Mutations in a nanobody designed against a DUF2089 domain-containing protein

The starting design is a 121-residue nanobody (VHH) with no reliably modelled position on its target, a DUF2089 domain-containing protein from the Bacteroidota/Chlorobiota group. All structures and binding outcomes here are computed predictions, and none is measured in an assay.

Target sequence: MSEMEKRDSVLPVKCPSCNSGLVIKSLFCKNCETTVTGLYELPKILLLEKDELDFIHSFVKNSGSLKEMAKEMKLSYPTVRNYLNDLIEKLNQMENEHK

Starting binder sequence: QVQLVESGGGLVQAGGSLRLSCAASGFTFGLYRTRWYRQAPGKEREWVAAIGIYGRDTYYADSVKGRFTISRDNAKNTVYLQMNSLKPEDTAVYYCNVRRRTPSLEEEEYWGQGTQVTVSA

Backbone model:
């Protein structure tokens, strides 16, 4: 995995040895140092790249207004609409791979 | 067809500045994360800087941090690399690069032809 690929992701999601999806086995509380151990699936939205998560965050803050997103990004409305459609398709693809 | 074209390279004295541009044609540039790489003679191509689609998230290699600034202007379909306090070791061909995963999870990657930067002592 290149340095650039690591910087495009929020956290590691694939095993570096076998490329299988990772799960969360341990969570740590910084305040009281309690460790919670289990096998927890990563929410699918975390498999998106950082820029995609930033888009979704702004999209929700703009109450779903593609017009406002286009204004913020300085792109045409159709360009931003196509980006949203591609992002939706990616999310659907990730759900299909879960099965 | 899809093209990335770098410009703004040249010969500059150490301590000087250059501004590189990467212009895209044949596709919607603002949908892609954009990166600058460089390759000096006899060395492997190395990553220099990256910018997200909003232009807010910028990243730099340690060797250029504080001296180089990446920016983008989606209205002009262009990404810039402002290079200040240039050193002889910055001498290289500079390339812009765009990469994304498609909705079908396939990788698409595009490179420019590069622009030469030469920093004299």
């Amino acid at each position: 995995m290149s340095e650039m690929e690591k910087r495009d992701s929020v956290l590691p999601v694939k095993c570096p040895s076998c490329n299988s999806g990772l799960v969360i086995k341990s969570l740590f509380c910084k305040n009281c140092e309690t460790t919670v151990t289990g096998l927890y699936e990563l929410p699918k939205i975390l498999l998106l790249e950082k820029d995609e998560l930033d888009f979704i965050h702004s999209f929700v803050k703009n109450s779903g207004s593609l017009k406002e997103m286009a204004k913020e990004m300085k792109l045409s409305y159709p360009t931003v609409r196509n980006y949203l459609n591609d992002l939706i398709e990616k999310l659907n693809q990730m759900e299909n791979e879960h099965k | 067809q899809v093209q990335l074209v770098e410009s703004g390279g040249g010969l500059v004295q150490a301590g000087g500045s250059l501004r590189l541009s990467c212009a895209a044609s044949g596709f919607t540039f603002g949908l892609y994360r954009t990166r600058w790489y460089r390759q000096a003679p006899g060395k492997e191509r190395e990553w220099v800087a990256a910018i997200g689609i909003y232009g807010r998230d910028t990243y730099y290699a340690d060797s250029v941090k504080g001296r180089f600034t990446i920016s983008r202007d989606n209205a002009k379909n262009t990404v810039y690399l402002q290079m200040n306090s240039l050193k002889p070791e910055d001498t290289a061909v500079y390339y812009c690069n765009v990469r994304r995963r498609t909705p079908s999870l396939e990788e698409e990657e595009y490179w420019g032809q590069g622009t030469q930067v030469t920093v004299s002592a």

Residues are numbered sequentially along each chain, not by an antibody scheme. Every mutation is in the binder, and each mutant is built on and compared with the best design so far.

The first mutant is Arg33His+Arg35Lys, in CDR1, where neither arginine has assignable contacts. If this pair is engineered into the binder, the target is predicted to find it a looser partner. The mutant also lacks a dependable pose, so contacts cannot explain the loss.

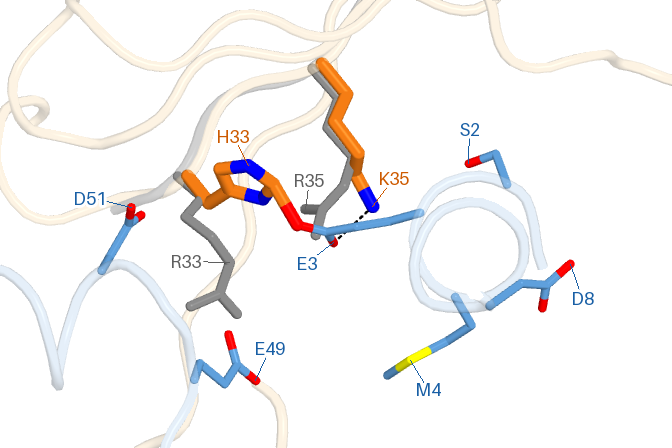
Arg33His+Arg35Lys near target Asp8, Glu49 and Asp51, with old side chains gray, new ones orange and target residues blue. Here and below, any dashes link polar atoms that lie close in one sampled model; some don't hold up in repeat predictions, and the text doesn't count them.

Arg33Ala+Tyr54Thr shortens side chains in CDR1 and CDR2, neither with a known partner. With these mutations, binding drops, per the model. The binder remains unplaced, and the two effects cannot be separated.

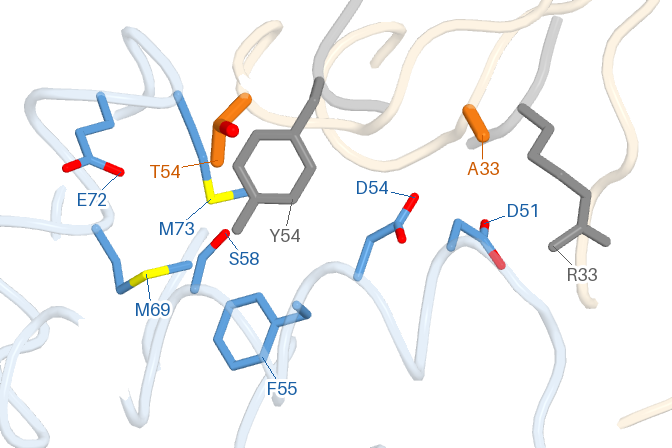
Arg33Ala+Tyr54Thr near target Asp51, Asp54, Phe55 and Met73.

Glu106Asp shortens a CDR3 acid that has no established contacts. Its predicted binding is about equal to that of the starting design. Asp106 is modelled in a salt bridge with target Lys14, a natural pairing of opposite charges, but this brings no advantage and the mutation is not kept.

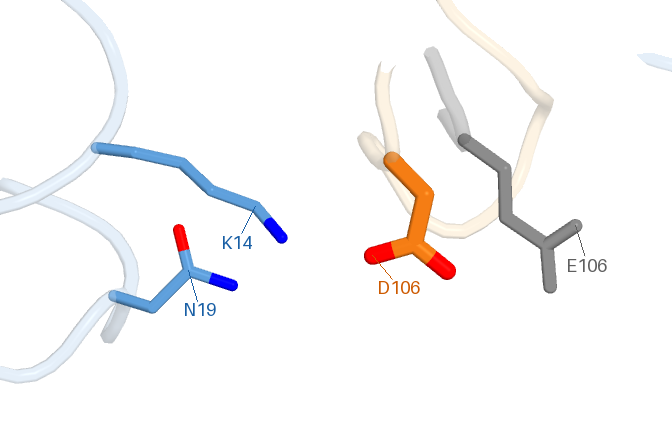
Glu106Asp with target Lys14 and Asn19, the old binder superimposed on the new pose.

Arg100Lys+Thr102Pro alters two CDR3 residues whose partners are undefined. The computed result is weaker binding. Proline restricts the backbone and lysine offers fewer hydrogen bonds than arginine, but without a credible pose neither can be blamed.

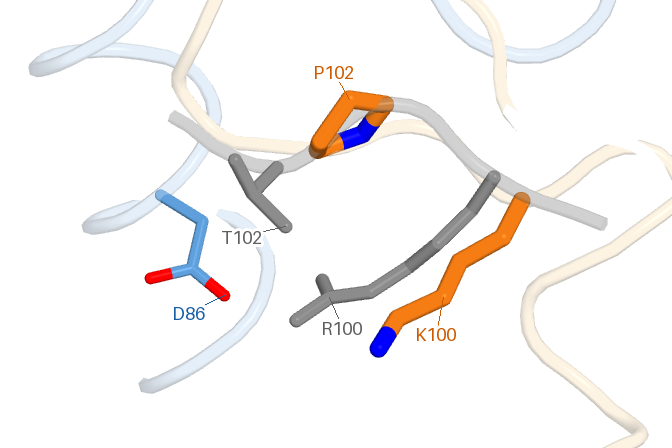
Arg100Lys+Thr102Pro with target Asp86.

Arg33Asn+Leu105Lys removes a charge from CDR1 and adds one to CDR3, again at residues without defined contacts. Compared with the starting design, this binder shows a predicted loss of affinity, and its position stays uncertain. Each mutant that replaces Arg33 has fared worse, although always with a second mutation present.

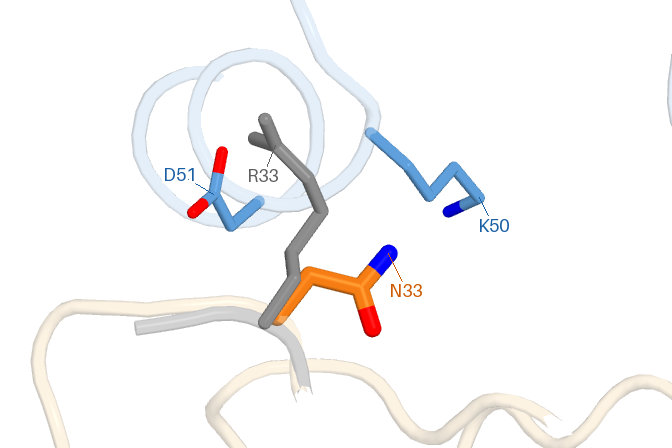
Arg33Asn with target Lys50 and Asp51, the old binder superimposed on the new pose.

Thr28Ser+Tyr54Arg trims a CDR1 side chain and exchanges a CDR2 ring for a positive charge, neither site having a known partner. The pair leaves predicted affinity about unchanged. No trustworthy pose emerges, and the starting design is retained.

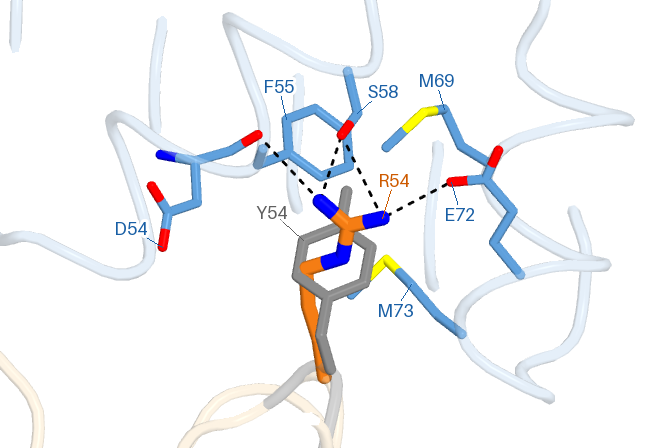
Tyr54Arg near target Asp54, Phe55, Ser58 and Met73.

Ile53Ala cuts a branched CDR2 side chain, with no assigned contacts, down to a methyl group. With this mutation, the target is expected to find the binder a tighter partner. The binder now adopts a defined pose, with Ala53 resting against target Asp51 and hydrogen bonding to it through the backbone. The smaller side chain probably lets the loop approach this helix closely. This mutant becomes the best design so far.

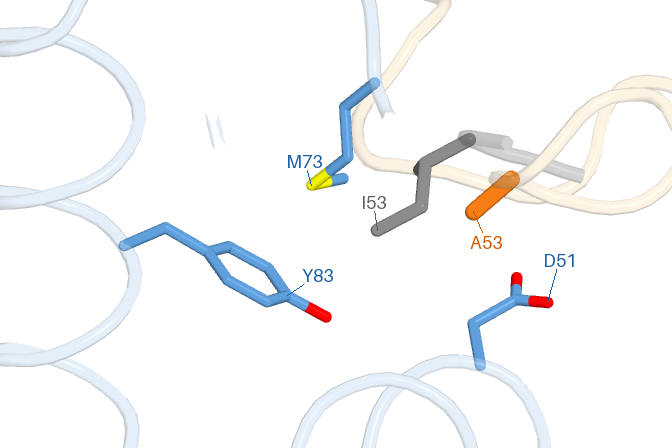
Ile53Ala with target Asp51, Met73 and Tyr83.

Ala50Lys+Thr102Asp puts charges at CDR2 Ala50, which grazes target Asp8, and CDR3 Thr102, which grazes target Lys90. Binding falls in the model, and the pose is no longer dependable. Each new charge looks complementary to its target neighbor, but crowding or the cost of burying a charge may outweigh the attraction. Neither mutation is kept.

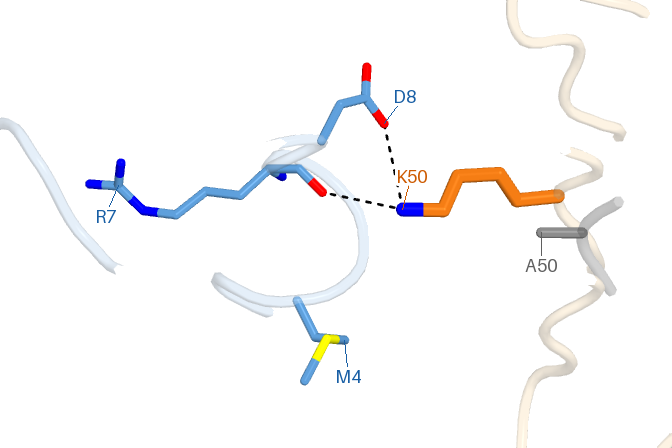
Ala50Lys with target Met4, Arg7 and Asp8.

Tyr32His+Thr58Lys changes CDR1 Tyr32, which lies against target Tyr83, and CDR2 Thr58, which has no persistent target contact. Predicted binding is better than that of the best design so far. His32 only brushes target Asp51 and Lys58 makes no lasting contact, but the binder shifts. Its Arg101 gains a hydrogen bond to the backbone of target Leu11 and packs against target Val13. Its Tyr54 moves from target Ser58 to target Asp54, and its Pro103 leaves target Asp86 and Glu89. The gain plausibly comes from this reseating, which cannot be assigned to either mutation alone. Both are carried forward.

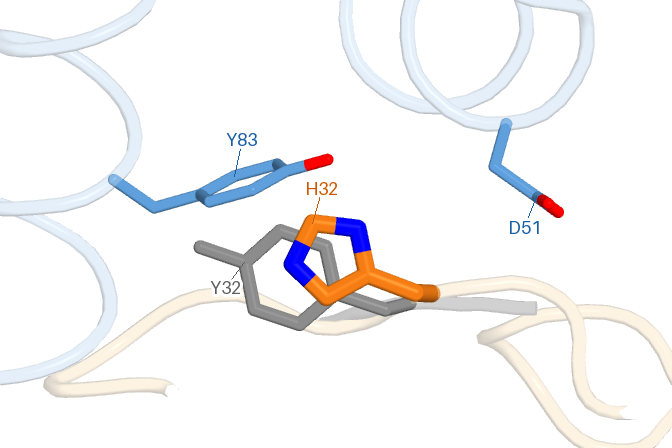
Tyr32His with target Asp51 and Tyr83.

Glu106Asp is made on this new background, where Glu106 forms a salt bridge with target Lys14 and a hydrogen bond with target Asn19. Computed binding is essentially unaltered. Asp106 keeps the salt bridge but not the hydrogen bond, suggesting that the latter adds little here. Elsewhere, binder Leu31 gains contact with target Leu87, and binder Asn74 loses a hydrogen bond to the backbone of target Met73. Glu106 stays.

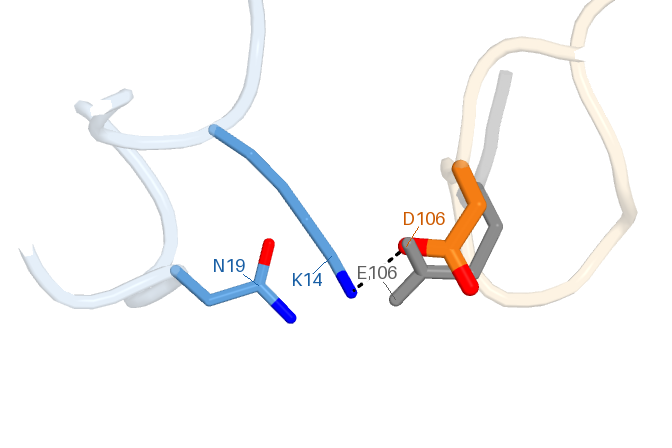
Glu106Asp with target Lys14 and Asn19.

Pro103Asn+Leu105Gly replaces two nonpolar CDR3 residues. Pro103 sits against target Lys90 and Gln93, and Leu105 against target Val13, Lys14 and Leu47. Relative to the best design so far, the mutant shows a large predicted loss of affinity, and it cannot be placed reliably. Removing a rigid proline while adding a flexible glycine may loosen the loop just as it gives up packing surface. The pair is discarded.

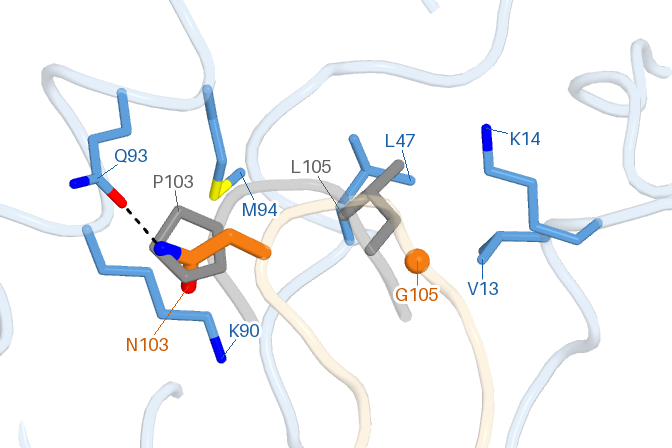
Pro103Asn+Leu105Gly with target Val13, Lys14, Leu47, Lys90, Gln93 and Met94.

Tyr54Trp+Glu106Tyr changes Tyr54, which packs against target Asp54, Phe55 and Met73, and Glu106, the partner of target Lys14 and Asn19. Together they keep modelled affinity about where it was. Trp54 retains target Phe55 and Met73 and hydrogen bonds to the backbone of target Asp51, while Tyr106 lies against target Asn19 with no salt bridge. Binder Ser104 gains a hydrogen bond to target Glu97, and binder Asn74 loses its bond to target Met73. Gains and losses may cancel, and neither mutation is adopted.

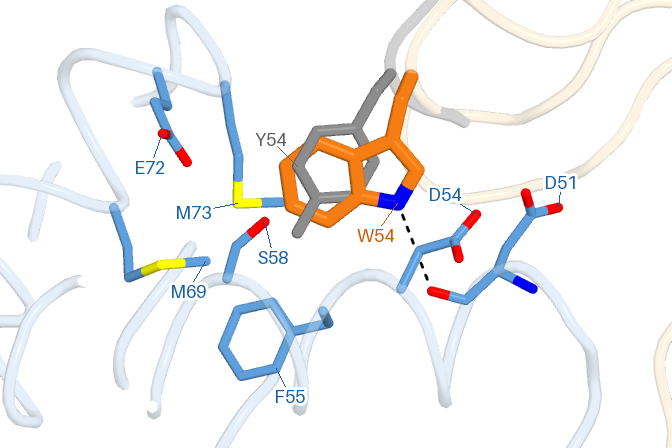
Tyr54Trp with target Asp51, Asp54, Phe55 and Met73.

Arg56Lys exchanges basic side chains at a CDR2 position that only just reaches target Ser58. The target is predicted to find this binder much the same partner. Lys56 has no sustained contact, consistent with a peripheral position that contributes little. Arg56 is retained.

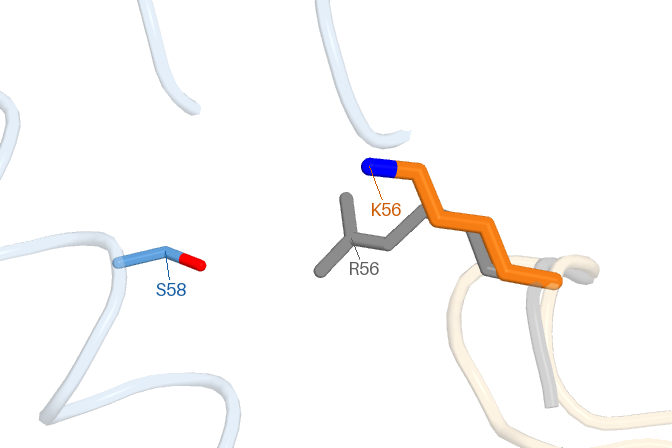
Arg56Lys with target Ser58.

Tyr54Leu+Leu105Gly removes the ring that meets target Asp54, Phe55 and Met73, and the leucine that meets target Val13, Lys14 and Leu47. Binding rises, according to the model. Leu54 packs among target Phe55, Met73, Leu75 and Tyr83, a largely nonpolar patch that should suit an aliphatic side chain. Gly105 only skims target Val13 and Lys14, but binder Pro103 gains target Met94 and binder Ser104 settles against target Glu97. Binder Arg33 and Asn74 lose backbone-mediated hydrogen bonds to target Asp51 and Met73, respectively.

Both mutations are carried forward, and their contributions are not separable. Since glycine is tolerated at 105 here, the earlier large loss may owe more to Pro103Asn or to that particular pairing.

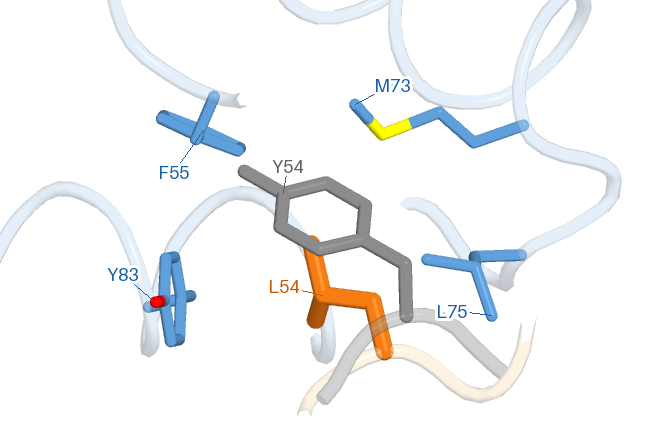
Tyr54Leu with target Phe55, Met73, Leu75 and Tyr83, the old binder superimposed on the new pose.

Glu109Asp shortens a CDR3 acid that makes no regular contact with the target. Its predicted binding exceeds that of the best design so far. Asp109 makes no regular contact either, so the effect is probably indirect. Binder Glu106 regains its salt bridge with target Lys14, and binder Asp57 is no longer close to the like charge of target Asp54, although binder Arg35 loses packing against target Asp8. A small adjustment that improves charge pairing could account for the gain. The mutation is kept.

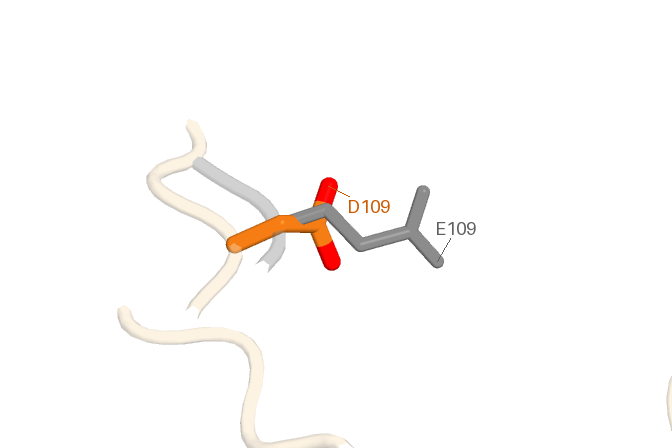
Glu109Asp, with no target residue close enough to be drawn.

Ser104Arg lengthens a CDR3 residue that lies against target Glu97 and hydrogen bonds through its backbone to target Lys14. Weaker binding is computed for this mutant. Arg104 keeps both contacts and adds a salt bridge with target Glu97. However, binder Glu106 loses its salt bridge with target Lys14, and binder Asp57 again approaches target Asp54. The new ion pair apparently does not repay these costs, and Ser104 stays.

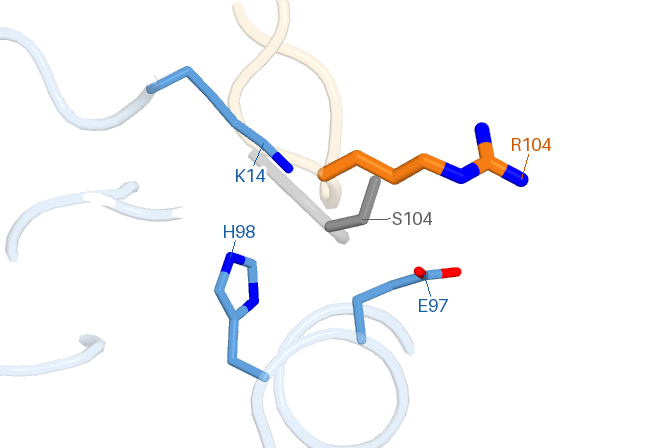
Ser104Arg with target Lys14, Glu97 and His98.

Glu106Asp is now made with Gly105 and Asp109 in place, where Glu106 engages target Lys14 and Asn19. Compared with the best design so far, it shows no appreciable change in predicted affinity. Asp106 preserves both the salt bridge and the hydrogen bond, so either acid seems able to serve. Glu106 is retained.

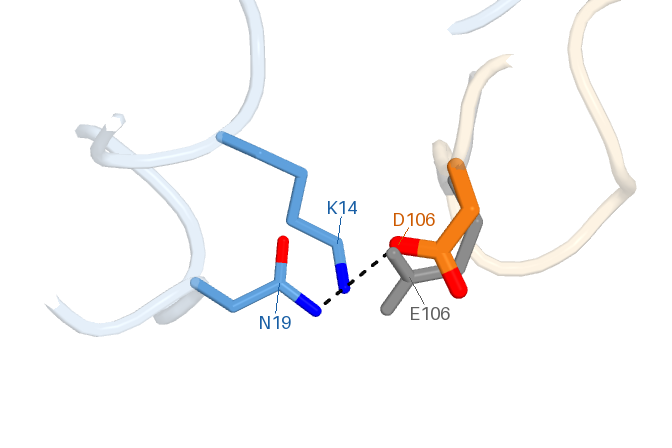
Glu106Asp with target Lys14 and Asn19.

Ala53Arg puts a long basic side chain where alanine rests against target Asp51 and makes a backbone hydrogen bond to it. This lowers predicted affinity sharply, and the defined pose is lost. Despite the acidic surroundings, arginine is probably too bulky for so close an approach, which agrees with alanine outperforming isoleucine. Ala53 stays.

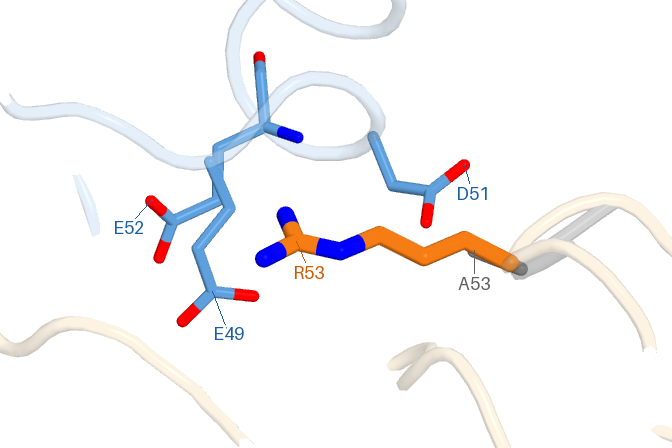
Ala53Arg with target Glu49, Asp51 and Glu52, the mutant superimposed on the earlier design's pose.

Glu106Tyr, on its own, replaces the acid that pairs with target Lys14 and Asn19. The target is expected to find this binder a far looser partner. Tyr106 merely lies against target Asn19, and the binder shifts. Its Thr28 loses target Tyr83 and Asp86, its Phe29 and Gly30 take up target Asp86, and its Asp57 forms a salt bridge with target Lys50. The acid probably helps anchor CDR3 in this design. Tyrosine's earlier tolerance may reflect support from binder Trp54 or Leu105, both absent here. The mutation is rejected.

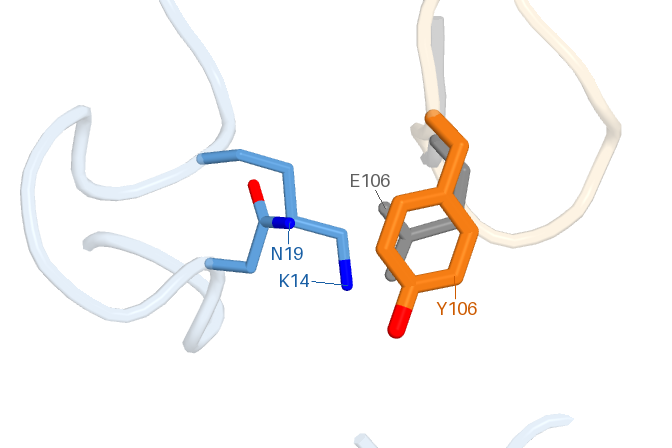
Glu106Tyr with target Lys14 and Asn19.

The best design overall carries Tyr32His+Ile53Ala+Tyr54Leu+Thr58Lys+Leu105Gly+Glu109Asp. It is predicted to bind far better than the starting design, and its interface is modelled with moderate confidence.

Final binder sequence: QVQLVESGGGLVQAGGSLRLSCAASGFTFGLHRTRWYRQAPGKEREWVAAIGALGRDKYYADSVKGRFTISRDNAKNTVYLQMNSLKPEDTAVYYCNVRRRTPSGEEEDYWGQGTQVTVSA

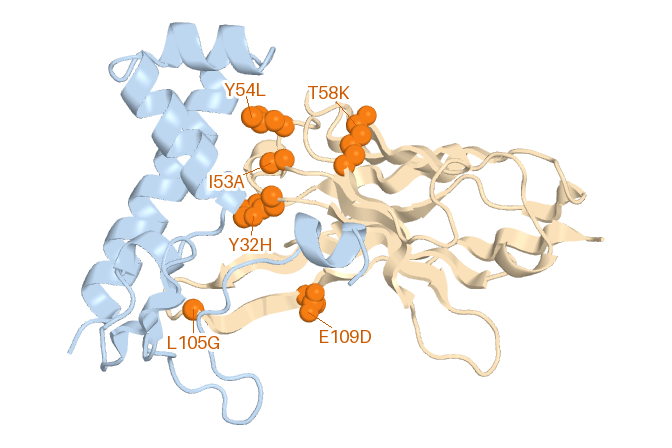
The final complex, with the target pale blue, the binder pale orange and side chains that differ from the start shown as orange spheres.

On this target, the predictions favor a small residue at binder position 53, whose backbone can reach target Asp51, and an acid of either length at 106, facing target Lys14 and Asn19. They also favor serine over arginine at 104 and aspartate over glutamate at 109. Leu54 against target Met73 and Pro103 against target Gln93 and Met94 supply nonpolar packing, though neither is tested alone.

The rest of the modelled interface suggests a need for basic and hydrogen-bonding side chains opposite the target's acids. Binder Arg33 pairs with target Asp8 and Asp51, Arg35 with target Asp8, His32 with target Glu49 and Thr28 with target Asp86. Binder Arg101 hydrogen bonds to the backbone of target Leu11 and Leu48, while binder Leu31 provides a hydrophobic contact with target Phe55, Tyr83 and Leu87.

The predictions disfavor bulk at binder position 53, loss of the acid at 106 in the final design, and replacing Pro103 and Leu105 together with asparagine and glycine. They also argue against adding a charge simply because an opposite one lies nearby, since Ala53Arg, Ser104Arg and Ala50Lys+Thr102Asp all weaken modelled binding.